Substitutions in a nanobody against a Deinococcus DUF3006 protein

A surface that mixes acidic and oily side chains poses a chemical problem: a binder gains by covering the oily ones, but pays for burying a charge without a partner. The site studied here, on a DUF3006 domain-containing protein from Deinococcus, was such a surface, formed by a helix and nearby strands and loops. All structures and binding effects described came from computational prediction, not from experiment.

Target sequence: MNDELTRKGFLWVESAAGERVQVTDRFRVEYQDGDHLYVVETEPSLDDKPIYARTLTREGEGPPLSEAEREQVLHRILTLLEFSQDPYVLVR

Starting nanobody sequence: QVQLQESGGGLVQAGGSLRLSCAASGSTVSGYSTTWYRQAPGKQREWVATMFSNGVLLYASSVEGRFTLSRDNAKNTVYLQMNSLKPEDTAVYYCNLLRNRVQYWGQGTQVTVSS

Residues are numbered sequentially along each chain, without an antibody numbering scheme. Every substitution was made in the binder, and each round was compared with the best version so far, the working design.

Round 1 combined S33K in CDR1 with L98Y in CDR3. S33 had hydrogen-bonded to target E82, while L98 had only grazed target T79, E82 and F83. The variant was predicted to bind more loosely than the starting design. It had no reliable placement, leaving unclear whether the long lysine or the bulky tyrosine was responsible.

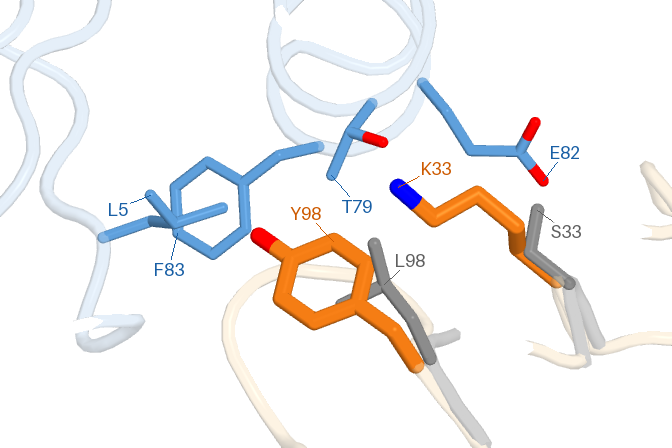
S33K and L98Y overlaid on the earlier pose near target T79, E82 and F83, with old side chains gray, new ones orange and target residues blue. Throughout, dashed lines are the polar contacts of just the one model drawn; some don't hold up in repeat predictions, and the text doesn't count them.

Round 2 paired S33F with V56A in CDR2, replacing the serine bonded to target E82 and a valine resting on target L90. When these were introduced, the predicted complex became far tighter, and both were carried forward. F33 lay against target L78 and E82, and A56 still touched L90. The pose shifted, costing binder T50 and S53 hydrogen bonds, but binder F52 reached L90 and N54 bonded to its backbone. A ring covering the helix's nonpolar surface plausibly helped, though neither substitution was tested alone.

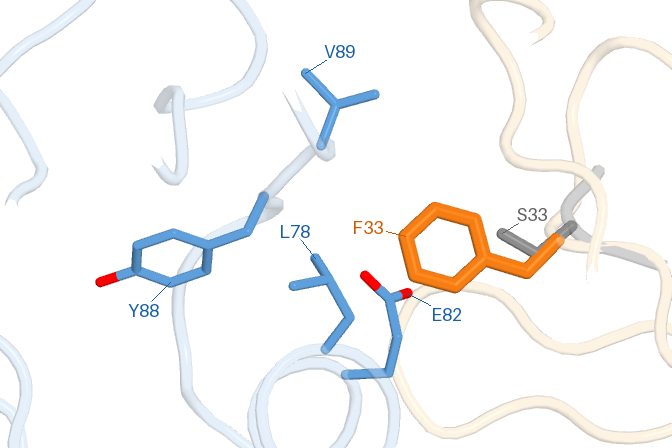
S33F near target L78, E82, Y88 and V89, with the old binder overlaid on the new pose.

Round 3 made L98I and R99F in CDR3. In the shifted pose, L98 lay against target T79, E82 and F83, while R99 formed salt bridges with D48 and E82 and a hydrogen bond to the Y88 backbone. The complex bearing this pair was computed to be looser than the working design's. I98 lost T79 and F99 made no lasting contact. Removing a positive charge from between acidic residues was the likely cost.

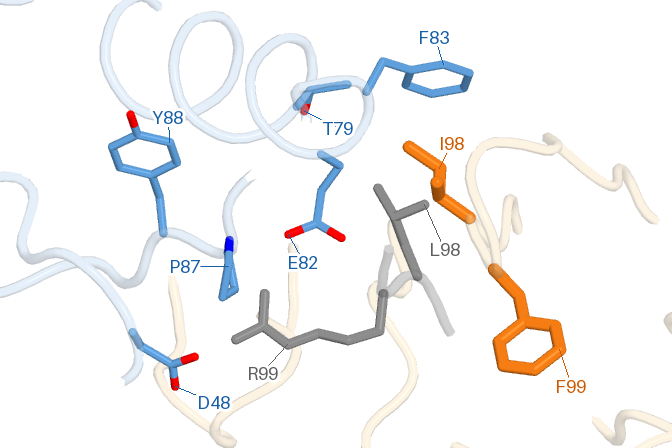
L98I and R99F near target D48, T79, E82 and F83.

Round 4 altered the same helix contact and salt bridges with L98T and R99F. Predicted binding was far looser, with no dependable pose. Only position 98 differed from the previous variant, suggesting that polar threonine suited this spot less than isoleucine.

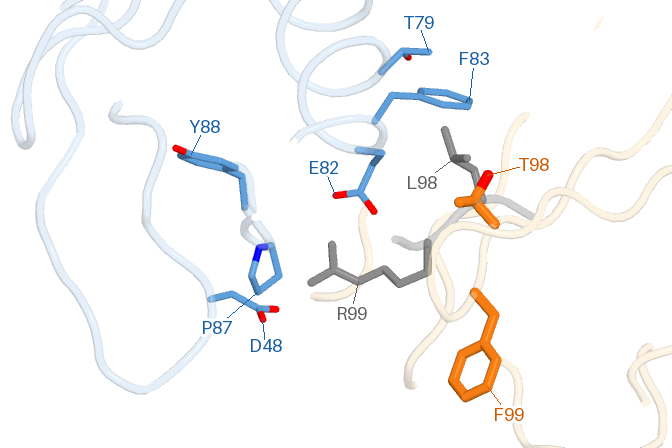
L98T and R99F overlaid on the earlier pose near target D48, E82 and F83.

Round 5 introduced Y59S, at a CDR2 residue that skimmed target E71, and R99N, at the bridging arginine. With these in place, the modelled complex was much weaker. S59 remained marginal, and N99 only brushed target E82 and F83. A short, neutral amide could not replace the salt bridges, which probably explained much of the loss.

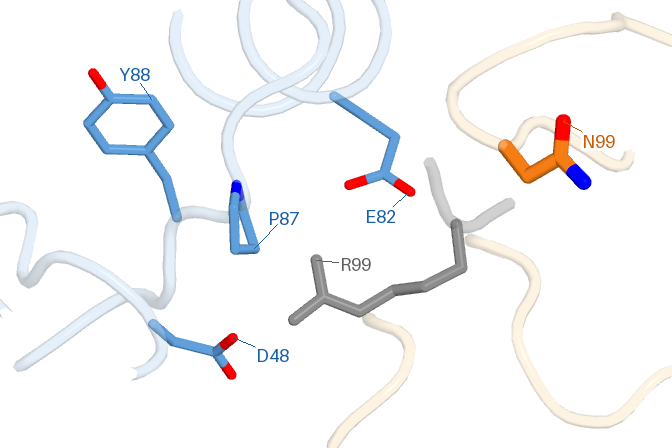
R99N near target D48, E82 and Y88.

Round 6 tried F33E and R101Y. F33 had covered target L78 and E82, while R101 in CDR3 had lain against F83 and hydrogen-bonded to the backbone of E82, F83 and S84. The complex with this binder was expected to be far looser, and its arrangement was uncertain. A glutamate beside target E82 may have been repelled, though the tyrosine could also have contributed.

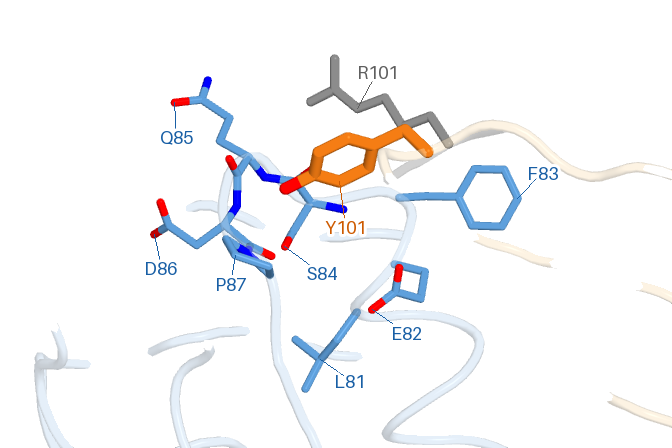
R101Y overlaid on the earlier pose near target E82, F83 and S84.

Round 7 combined F33R with N54Y. Besides the ring over target L78, this replaced a CDR2 asparagine that touched V89 and bonded to the L90 backbone. The variant was predicted to bind far more loosely and found no trustworthy pose. Any attraction between arginine and target E82 apparently could not offset the loss of the ring and the amide.

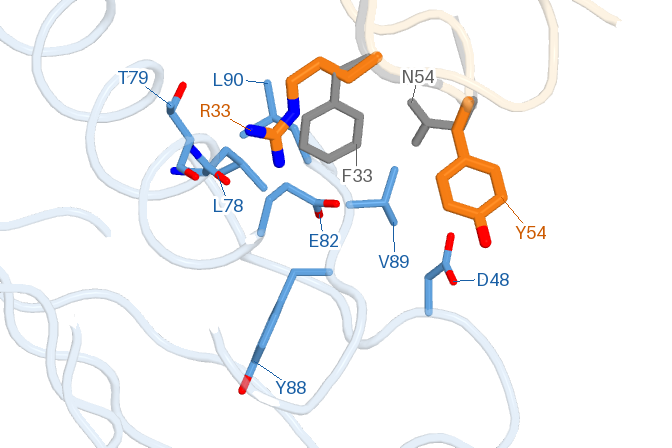
F33R and N54Y overlaid on the earlier pose near target L78, E82, V89 and L90.

Round 8 made T50I, A56S and N100A. T50 in CDR2 had grazed target H75, A56 had touched L90, and the backbone of N100 in CDR3 had bonded to E82. Once these were introduced, the predicted complex was much weaker and could not be placed reliably. Alanine retains the backbone that made the bond, so the contacts offered no clear explanation.

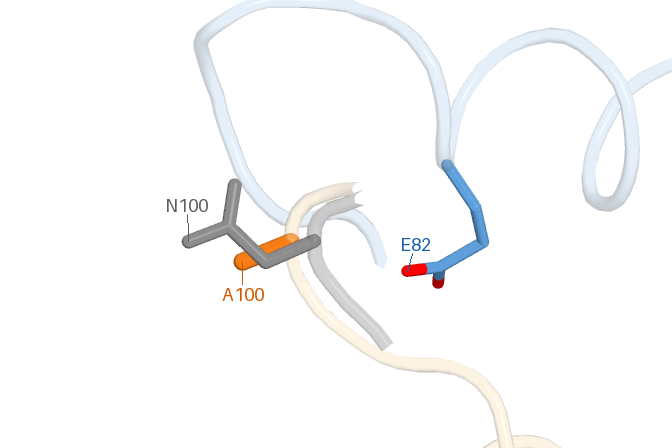
N100A near target E82.

Round 9 paired L58I with R101Y. L58 in CDR2 had nestled among target E71, L74, H75 and L90, and R101 had met the E82 to S84 stretch. The resulting complex was computed to be far looser, with no settled pose. Isoleucine branches nearer the backbone and may have fitted poorly, but R101Y had now appeared in two weakened variants and was equally suspect.

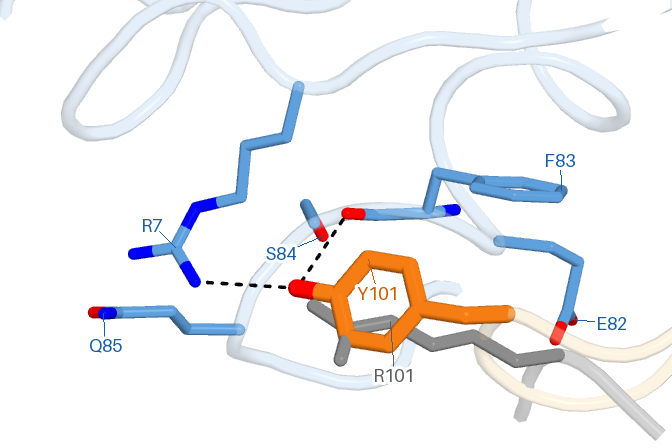
R101Y near target R7, E82, F83 and S84.

Round 10 brought together T50A, N54I and R101T, at residues beside target H75, V89 and F83 respectively. Binding was predicted to be far looser, and the pose was unresolved. Isoleucine cannot make side-chain hydrogen bonds and threonine lacks arginine's reach, so both ends of the interface may have suffered.

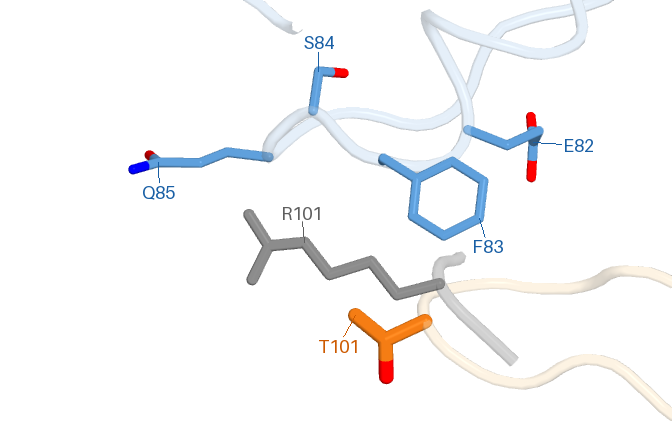
R101T overlaid on the earlier pose near target E82, F83 and S84.

Round 11 enlarged two CDR2 residues through T50H and F52W. T50 had scarcely reached target H75, whereas F52 had spanned L78 and L90. With both larger rings present, the modelled complex was much weaker and its geometry unreliable. Crowding against the target helix was one possible cause.

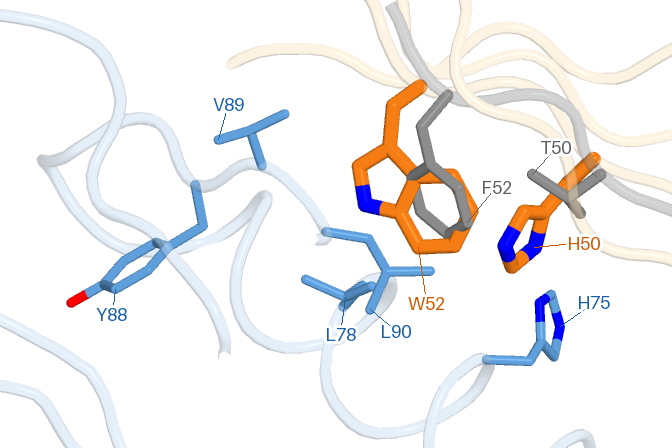
T50H and F52W near target H75, L78 and L90.

Round 12 introduced N54L, L57W and R99N. N54 had bonded to the target L90 backbone, L57 in CDR2 had used its own backbone to bond to R92, and R99 had bridged D48 and E82. The complex carrying all three was expected to be far looser. No credible pose emerged, plausibly because polar anchors in both loops were removed together.

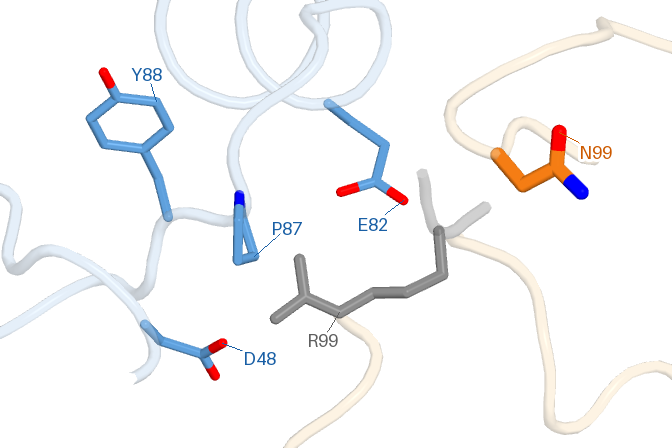
R99N near target D48, E82, P87 and Y88.

Round 13 made F52Y, A56V and Y59F, all in CDR2. F52 had touched target L78 and L90, A56 had touched L90, and Y59 had skimmed E71. The variant was predicted to bind more tightly and became the working design, restoring the original valine at 56. Each new residue kept its predecessor's partners, and framework R45 gained a salt bridge with target D3. Fuller coverage of L90 may have helped, but the contacts did not single out a cause.

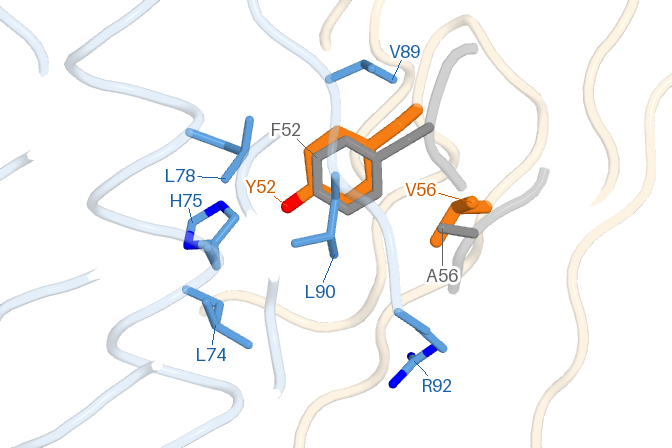
F52Y and A56V near target L78, V89 and L90.

Round 14 tried F59I, L98D and R101Q. F59 had been marginal at target E71, L98 had covered T79, E82 and F83, and R101 had lain against F83, near the like-charged R7. When these were introduced, the predicted complex was far weaker, without a dependable pose. Placing aspartate on a nonpolar patch beside target E82 was a likely liability.

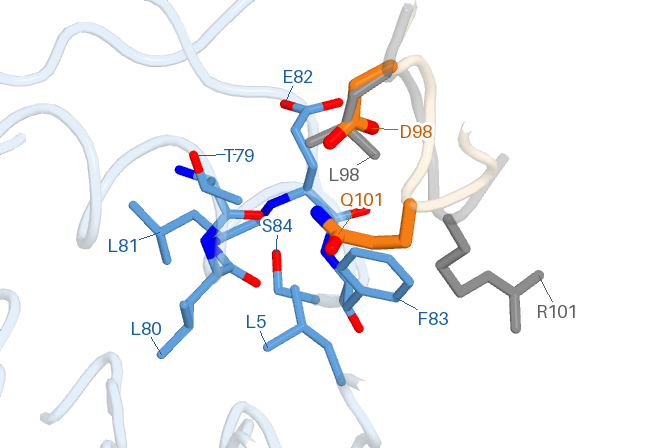
L98D and R101Q overlaid on the earlier pose near target T79, E82 and F83.

Round 15 rewrote part of CDR3 with R99K, N100R and R101L. R99 had bridged target D48 and E82, while N100 and R101 had bonded to E82 through their backbones. The complex with this loop was computed to be far looser. R100 bonded to target E82 and the Q85 backbone, and L101 touched R7 and F83, but K99 hardly reached E82. The new contacts apparently did not replace the lost salt bridges.

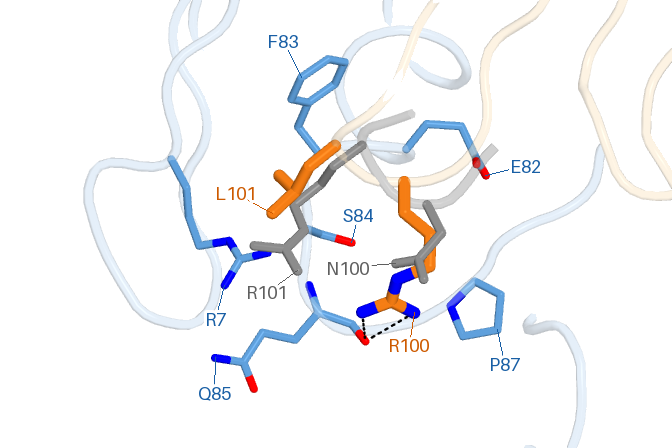
N100R and R101L near target R7, E82, F83 and Q85.

Round 16 combined L57Y with L98V, changing the residue whose backbone bonded to target R92 and the leucine over T79, E82 and F83. Predicted binding was far looser. Y57 kept the backbone bond, but V98 touched only E82, and binder R45 lost its salt bridge with target D3. Either substitution could have disturbed the fit.

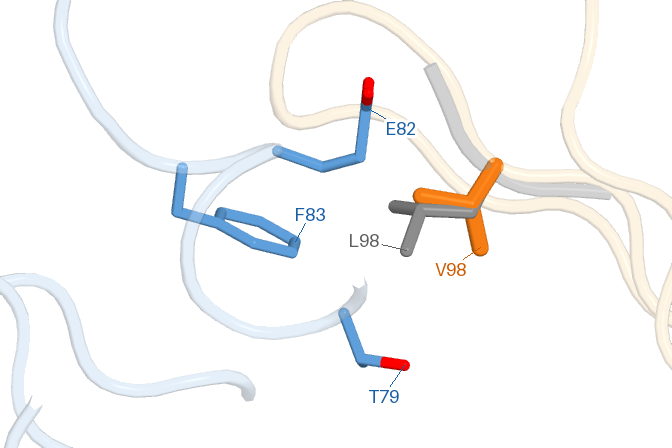
L98V near target T79, E82 and F83.

Round 17 paired L98V, at the same helix contact, with S53T, at a CDR2 serine that brushed target D48 and V89. With these introduced, the modelled affinity was about the same, and the working design was kept. T53 stayed peripheral and V98 touched target E82 and F83, although the R45 bridge was again lost. Valine thus seemed tolerable, pointing to L57Y in the previous round, unless S53T compensated here.

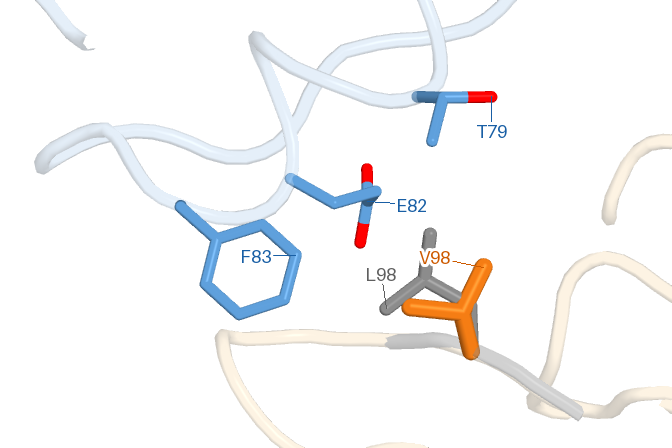
L98V beside target T79, E82 and F83.

Round 18 made L58K and L98N, replacing the leucines seated against target L74 and L90 and against T79 and F83, respectively. The complex bearing them was expected to be far looser and had no reliable pose. Both substitutions put polar groups on largely nonpolar surfaces, where shedding water was probably costly.

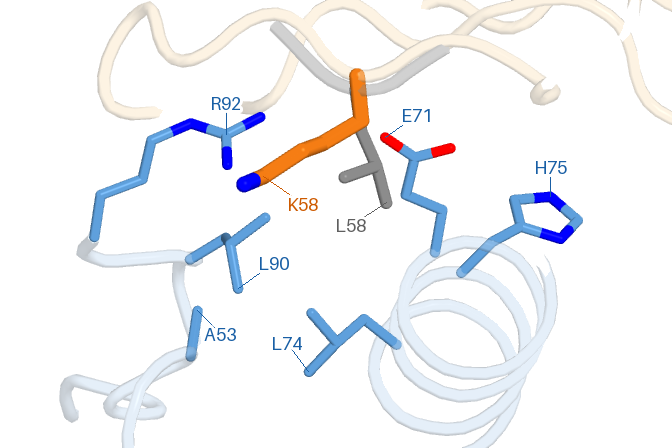
L58K overlaid on the earlier pose near target E71, L74, H75 and L90.

Round 19 introduced F59H, at the marginal contact with target E71, and R99K, at the arginine bridging D48 and E82. The variant was predicted to bind more loosely. H59 remained marginal, and K99 only grazed E82. Charge alone seemed insufficient, probably because arginine's broad guanidinium group can engage several acceptors at once.

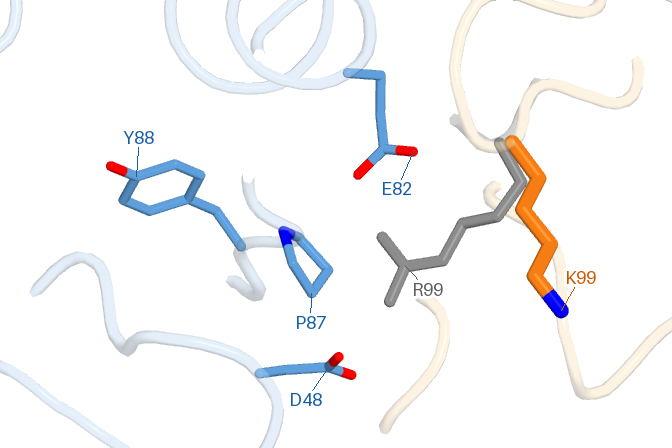
R99K near target D48, E82 and Y88.

The best design overall came from round 13 and differed from the start by S33F, F52Y and Y59F. It was predicted to bind far more tightly than the starting nanobody, with a confidently modelled interface.

Final nanobody sequence: QVQLQESGGGLVQAGGSLRLSCAASGSTVSGYFTTWYRQAPGKQREWVATMYSNGVLLFASSVEGRFTLSRDNAKNTVYLQMNSLKPEDTAVYYCNLLRNRVQYWGQGTQVTVSS

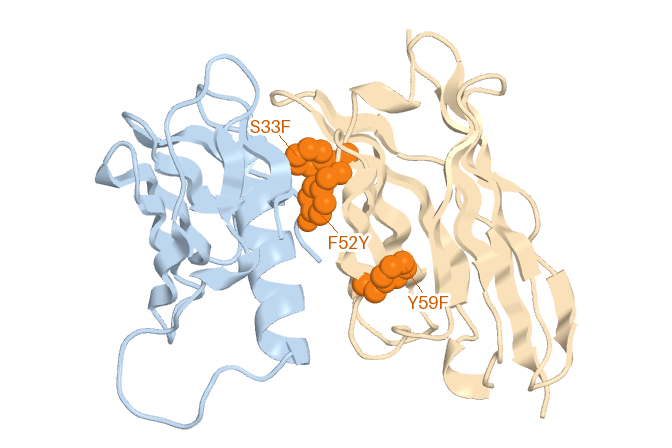
The final complex, with the target pale blue, the binder pale orange and side chains that differ from the start as orange spheres.

Against this target, the predictions favored nonpolar coverage of the helix and adjacent strand: phenylalanine at binder position 33 over target L78, tyrosine or phenylalanine at 52 across L78 and L90, a small aliphatic residue at 56, leucine at 58, and leucine or perhaps valine at 98 against F83. Framework Y37 and W47 added contact with target H75. For polar anchors, they favored arginine at 99 between target D48 and E82, asparagine at 54 against the L90 backbone, and retaining arginine at 101 beside F83.

They disfavored variants with charge at 33 or 58, polar residues at 98, larger aromatics at 57, or any tested replacement of R99, even lysine. Because substitutions always came in combination, these preferences remain inferences about a modelled interface.